# Editing an antibody against 3-isopropylmalate dehydratase

The target is 3-isopropylmalate dehydratase from Aquificaceae, possibly a single domain of it: MKVKGDVVKEILEELKSLPFVEEVYITSPREGADVGLLIKGRGKASERIHDINTAVNSVATSSDNPEEWVFVSWEWEEVEGR

The starting antibody Fv, with each chain numbered sequentially: VH: QVQLQESGPGLVAPSQSLSITCTVSGFPLDVNHLNWVRQPPGKGLEWLGMISVLGKTFYNSALKSRLSISKDNSKSQVFLKMNSLHTDDTARYYCARLSGRYLDYWGQGTTVTVSS VL: DIVLTQSPASLSASVGETVTITCRASGNINNYLAWYQQKQGKSPQLLVYYASRLADGVPSRFSGSGSGTQYSLKINSLQPDDFGSYYCQHWSNSITFGGGTKLEIK

None of these binders has been made or tested, and all structures and binding effects are predictions.

## 1. H:K56W and L:R53E

Residues prefixed H: or L: belong to the antibody's heavy or light chain, and unprefixed ones to the target. H:Lys56, in CDR-H2, forms a salt bridge with Asp64 and a hydrogen bond to the Ser62 backbone. L:Arg53, in CDR-L2, has no steady target contact. Do H:K56W and L:R53E together improve or worsen binding?

Prediction: They worsen it, so the starting design remains the parent, the best design so far.

Tryptophan keeps the backbone bond and lies against Ser63 and Asp64, while L:Glu53 stays out of contact. The lost salt bridge is a plausible cost, though the paired edits cannot be separated.

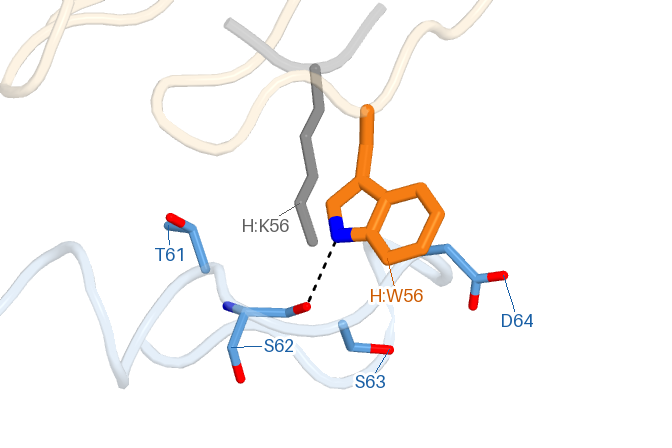
H:K56W near Ser62, Ser63 and Asp64, with the old side chain gray, the new one orange and target residues blue. Only one of the repeated predictions is pictured each time, with dashes for its possible hydrogen bonds; the text follows the consensus of the predictions, so the two can differ.

## 2. H:S52Y and H:L98I

H:Ser52 rests against Trp69, and H:Leu98, in CDR-H3, only grazes Phe71. Following H:S52Y and H:L98I, how does the binder compare with the parent?

Prediction: It binds far worse.

No reliable bound arrangement emerges. Tyrosine may be too large for the space beside Trp69, but the isoleucine could also contribute.

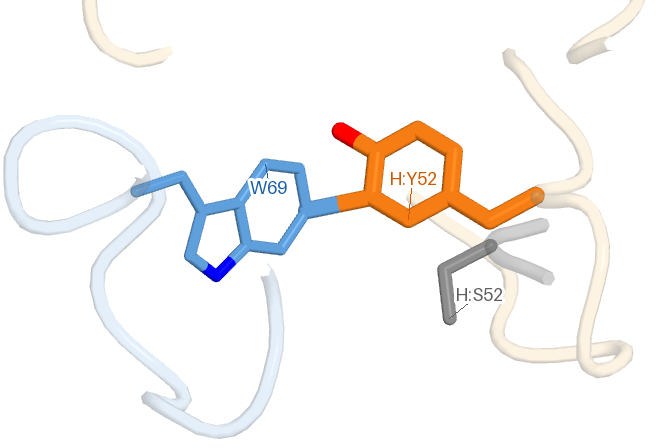
H:S52Y beside the target's Trp69.

## 3. L:R53S

L:Arg53 makes no lasting contact with the target. Does L:R53S weaken the interaction?

Prediction: No, the interaction tightens, and this variant becomes the parent.

Serine just brushes Glu31, but nearby L:Tyr50 now packs against Glu31 and L:Tyr32 against Gly32. H:Lys56 also settles against Ser62. Removing a long side chain may let the light chain's tyrosines approach this target loop.

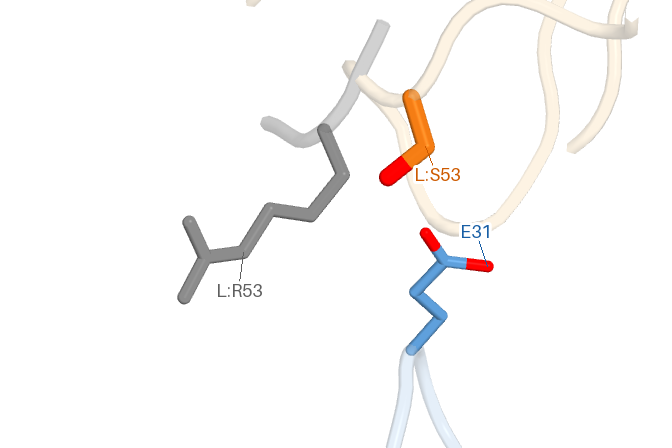
L:R53S near the target's Glu31.

## 4. H:H33F

H:His33, in CDR-H1, sits against Thr61 and Trp69. Before H:H33F goes on the order sheet, does it hurt binding?

Prediction: Yes, binding suffers badly.

Phenylalanine touches the same residues, but H:Ser52 loses Trp69 and H:Lys56 no longer packs against Ser62. The site may need histidine's smaller, polar ring.

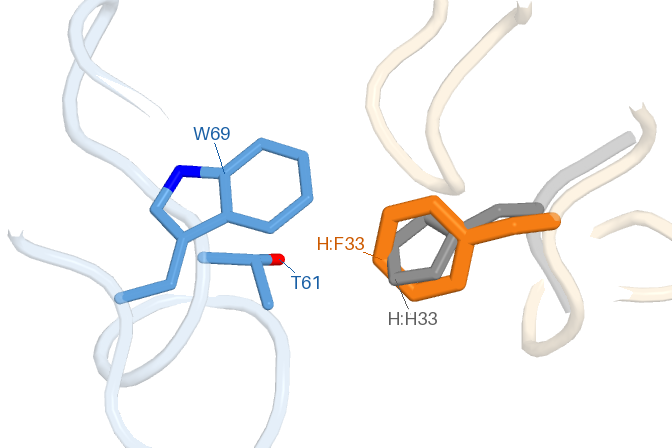
H:H33F with the target's Thr61 and Trp69.

## 5. H:F58Y

H:Phe58, in CDR-H2, lies against Asp64, Pro66 and Trp69. How does H:F58Y change affinity?

Prediction: It probably lowers it.

Tyrosine keeps Pro66 and Trp69, but trades packing against Asp64 for a hydrogen bond to its backbone. The H:Lys56 packing against Ser62 and that of L:Tyr32 against Gly32 disappear. The new bond may not repay the cost of accommodating a hydroxyl.

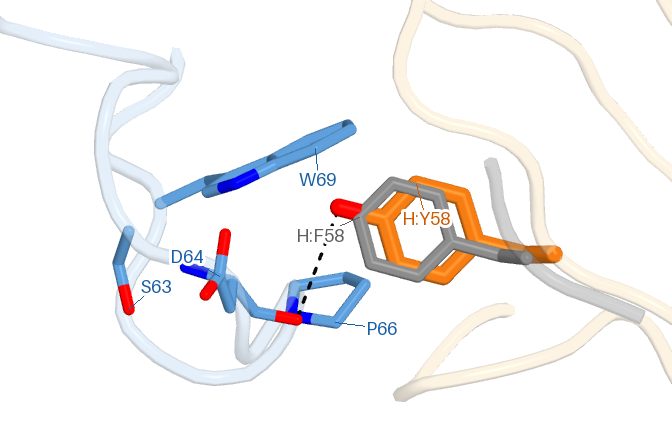
H:F58Y among the target's Asp64, Pro66 and Trp69.

## 6. H:R101G and L:Y32F

H:Arg101, in CDR-H3, forms a salt bridge with Asp34, bonds to the Gly32 backbone and leans on Phe71. L:Tyr32, in CDR-L1, also touches Gly32. Do H:R101G and L:Y32F improve or worsen binding?

Prediction: They worsen it greatly.

The complex has no dependable modelled structure. Losing arginine's charge and reach is the likelier cause, although this pair alone cannot establish that.

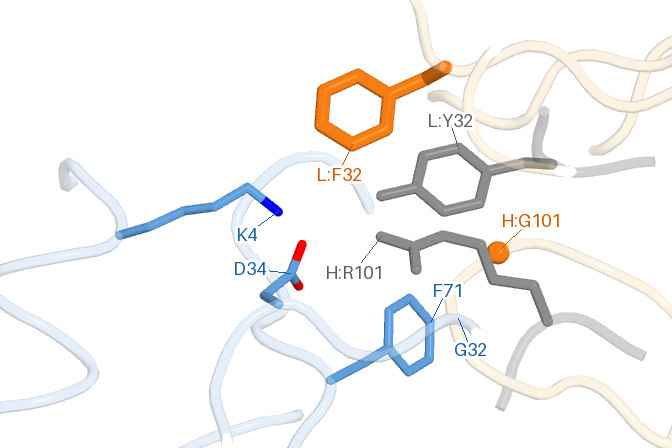
H:R101G and L:Y32F near the target's Gly32, Asp34 and Phe71.

## 7. H:P28F

H:Pro28, in CDR-H1, touches His50 on a target helix. Following H:P28F, how does the binder compare with the parent?

Prediction: It binds comparably, and the parent stays.

Phenylalanine also touches His50 and finds no further partner, so its extra surface seems to go unused.

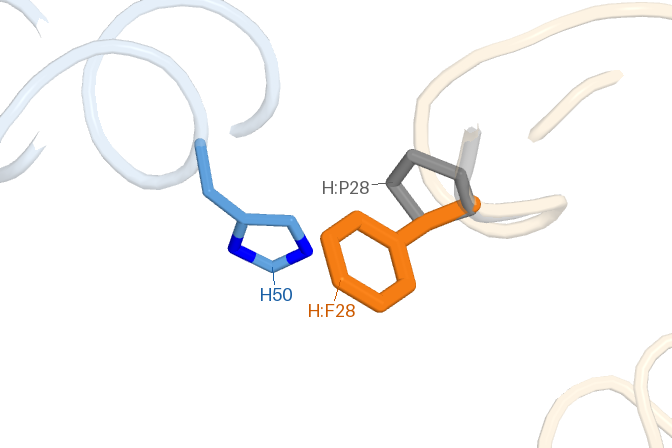
H:P28F beside the target's His50.

## 8. H:D30E and H:F58Y

H:Asp30, in CDR-H1, hydrogen-bonds to His50 and packs against it. H:Phe58 contacts Asp64, Pro66 and Trp69. Do H:D30E and H:F58Y weaken the interaction?

Prediction: Yes, they weaken it.

The longer glutamate touches His50 without the hydrogen bond, and tyrosine again gives up packing against Asp64. Since H:F58Y is unfavorable alone, the effect of H:D30E remains uncertain.

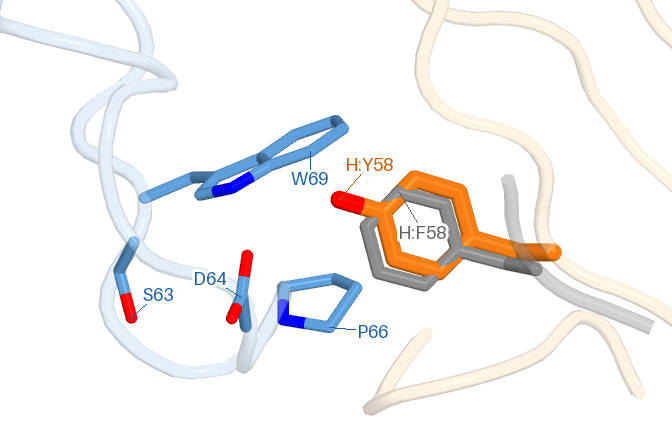
H:F58Y near the target's Asp64, Pro66 and Trp69.

## 9. H:H33Y

H:His33 contacts Thr61 and Trp69. Would ordering H:H33Y mean giving up binding strength?

Prediction: Yes, a great deal of it.

Tyrosine keeps both contacts and adds a hydrogen bond to Thr61, yet H:Ser52 again loses Trp69, and L:Tyr50 leaves Glu31. A polar group does not rescue the larger ring, which suggests that size or shape matters here.

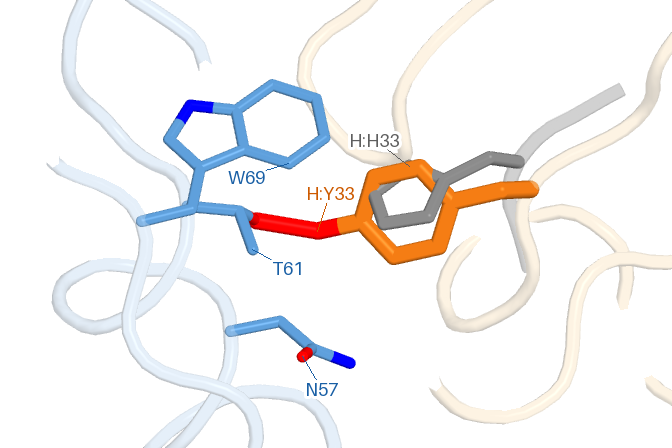
H:H33Y with the target's Asn57, Thr61 and Trp69.

## 10. H:K56T

H:Lys56 pairs with Asp64, lies against Ser62 and bonds to its backbone. How does H:K56T change affinity?

Prediction: It probably lowers it.

Threonine hardly reaches Asp64 and loses Ser62, although H:Leu54 gains contact with Ser58. Both replacements tried here remove the salt bridge, suggesting that this acidic loop favors a long, positive side chain.

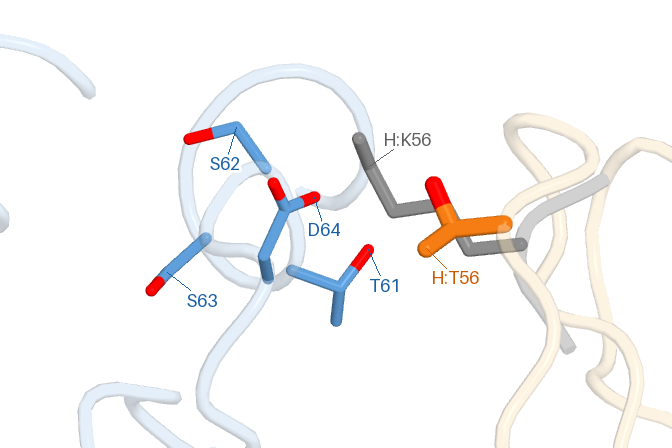
H:K56T near the target's Ser62, Ser63 and Asp64.

## 11. H:P28L

H:Pro28 rests against His50. Does H:P28L improve or worsen binding?

Prediction: Neither; it looks neutral and is not kept.

Leucine makes only glancing contact with His50. With proline, phenylalanine and leucine faring alike, this position probably contributes little.

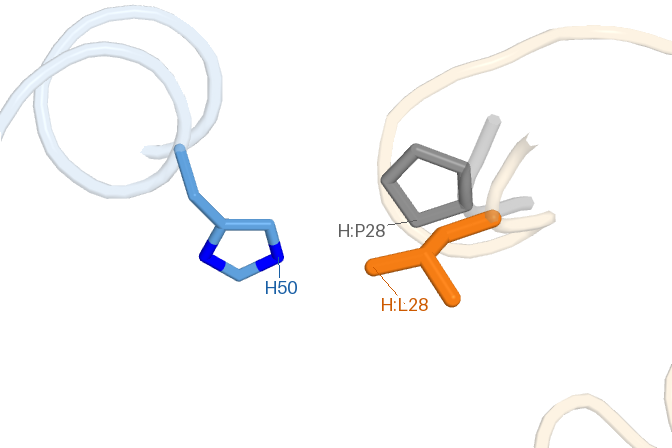
H:P28L beside the target's His50.

## 12. H:V31H

H:Val31, in CDR-H1, packs against the helix residues His50, Asn53 and Thr54. Following H:V31H, how does the binder compare with the parent?

Prediction: It binds about as well, so valine stays.

Histidine packs against His50 and Asn53, and hydrogen-bonds to Thr54 and the His50 backbone. L:Ser53 gains a bond to Glu31, but H:Asp30 loses its bond to His50. The gains may be offset by that loss and by the cost of stripping water from polar groups.

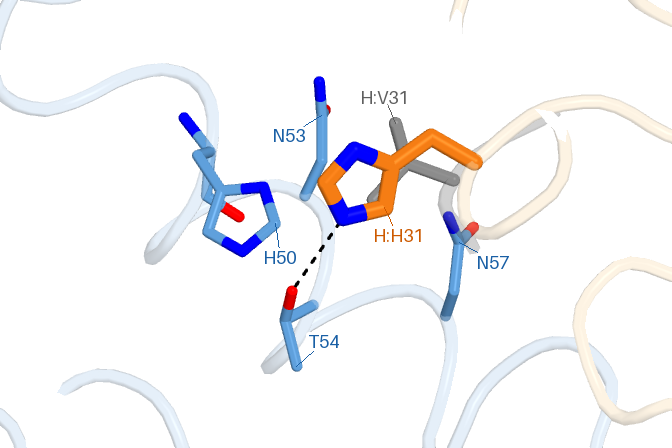
H:V31H along the target's His50, Asn53, Thr54 and Asn57.

## 13. H:R101G

H:Arg101 engages Gly32, Asp34 and Phe71. Does H:R101G alone weaken the interaction?

Prediction: Yes, it weakens it severely.

Even with L:Tyr32 intact, no convincing complex forms in the model. Arginine probably anchors this region by combining charge, hydrogen bonding and packing. Glycine offers no side chain and may also loosen the loop.

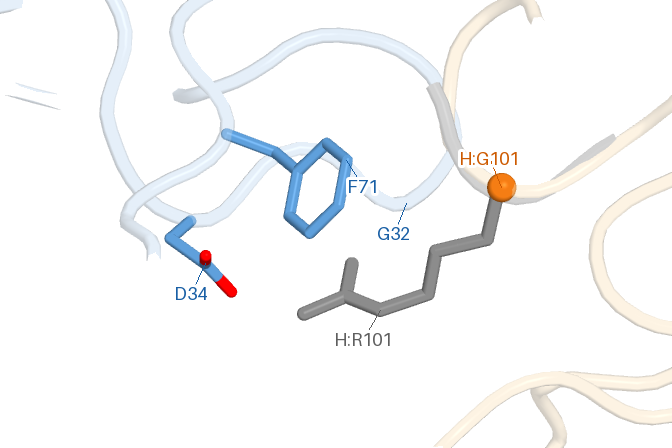
H:R101G laid onto the earlier design's pose, with the target's Gly32, Asp34 and Phe71.

## 14. H:G100F

H:Gly100, in CDR-H3, makes only faint contact with Phe71. Before H:G100F is ordered, does it hurt binding?

Prediction: No, it helps, and this variant becomes the parent.

The new ring packs against Ala33 and the strand region at Phe71 and Ser73. It appears to cover a largely nonpolar patch that glycine leaves open.

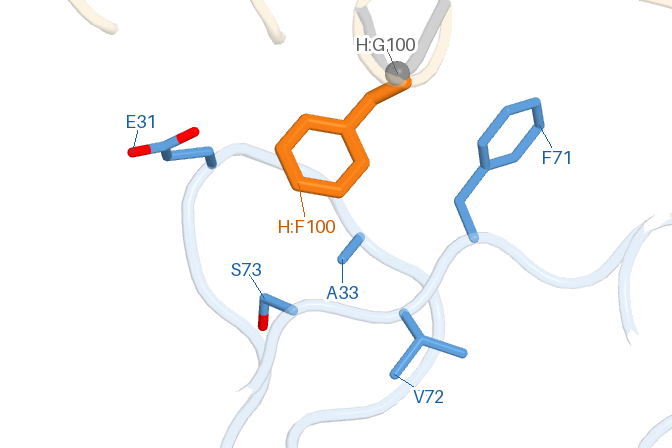
H:G100F among the target's Ala33, Phe71, Val72 and Ser73.

## 15. H:V31I and L:W91F

H:Val31 touches His50, Asn53 and Thr54. L:Trp91, in CDR-L3, lies against Pro66, Trp69 and Phe71. How do H:V31I and L:W91F change affinity?

Prediction: They probably raise it, and both pass into the new parent.

Isoleucine keeps His50 and Asn53, while phenylalanine keeps all of tryptophan's partners. L:Asn93 gains contact with Asn65 and a hydrogen bond to the Glu67 backbone. A smaller ring may let CDR-L3 settle closer, but neither edit can be credited alone.

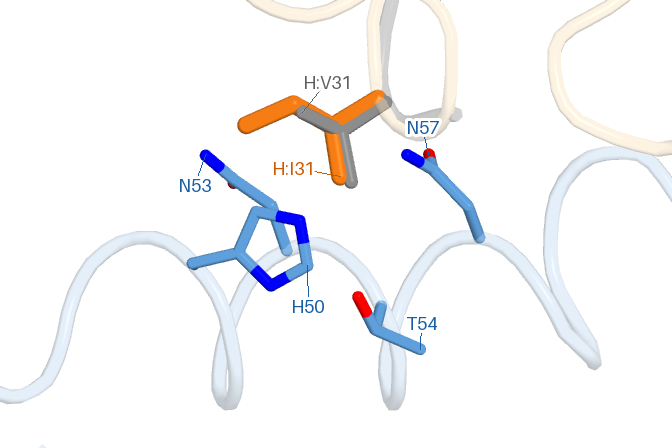
H:V31I along the target's His50, Asn53, Thr54 and Asn57.

## 16. H:H33F

In the current parent, H:His33 still sits against Thr61 and Trp69. Does H:H33F improve or worsen binding in this setting?

Prediction: It worsens it, though less drastically than before.

Phenylalanine retains both contacts, while H:Ile31 gains Thr54 and H:Leu54 gains Ser62. However, H:Ser52 again loses Trp69, and L:Asn93 leaves Asn65 and Pro66. The larger ring may be disturbing the surrounding fit.

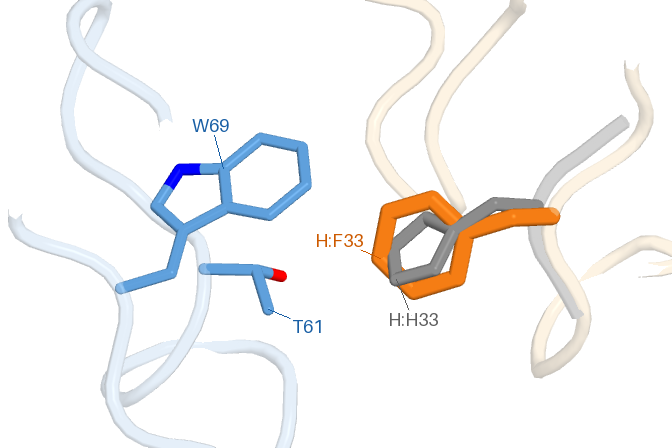
H:H33F against the target's Thr61 and Trp69.

## 17. H:V53P

H:Val53, in CDR-H2, packs against Asn57. Following H:V53P, how does the binder compare with the parent?

Prediction: It binds comparably, and the parent is retained.

Proline only skims Asn57. H:Ile31 gains Thr54 and a bond from its backbone to Asn57, and H:His33 bonds to Thr61. Meanwhile H:Ser52 loses Trp69, and L:Asn93 loses Asn65 and Pro66. These shifts seem to cancel. They also suggest that losing the H:Ser52 contact does not fully explain the results at H:His33.

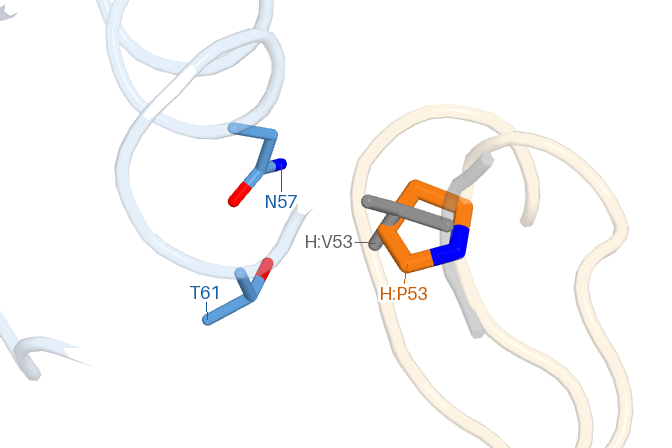
H:V53P near the target's Asn57 and Thr61.

## The resulting design

The best design is variant 15, carrying L:R53S, H:G100F, H:V31I and L:W91F. It is predicted to bind far better than the starting antibody, with a confidently modelled interface.

Its sequence: VH: QVQLQESGPGLVAPSQSLSITCTVSGFPLDINHLNWVRQPPGKGLEWLGMISVLGKTFYNSALKSRLSISKDNSKSQVFLKMNSLHTDDTARYYCARLSFRYLDYWGQGTTVTVSS VL: DIVLTQSPASLSASVGETVTITCRASGNINNYLAWYQQKQGKSPQLLVYYASSLADGVPSRFSGSGSGTQYSLKINSLQPDDFGSYYCQHFSNSITFGGGTKLEIK

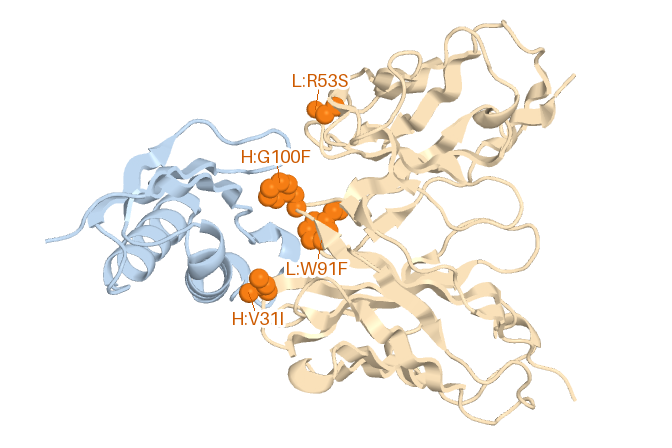
The final complex, with the target pale blue, the binder pale orange and side chains that differ from the start as orange spheres.

## What this target wants

The predictions favor ring side chains over the patch formed by Pro66, Trp69 and Phe71. H:Phe58 and L:Phe91 cover it, H:Phe100 extends the coverage to Ala33, Val72 and Ser73, and the compact H:His33 fits against Thr61 and Trp69.

They also favor long, positive side chains at the flanking acidic residues: H:Arg101 for Asp34, above all, and H:Lys56 for Asp64. Near Glu31, a small serine at L:53 does better than arginine. The helix is more tolerant, accepting several residues at H:28, H:31 and H:53, though the advantage of H:Ile31 is seen only together with L:Phe91.

The changes to avoid are removing either positive charge, putting a larger ring at H:33, adding a hydroxyl to H:Phe58 and, less certainly, adding bulk at H:52. An extra hydrogen bond does not by itself improve predicted binding here, so judge each one alongside what the neighboring residues lose.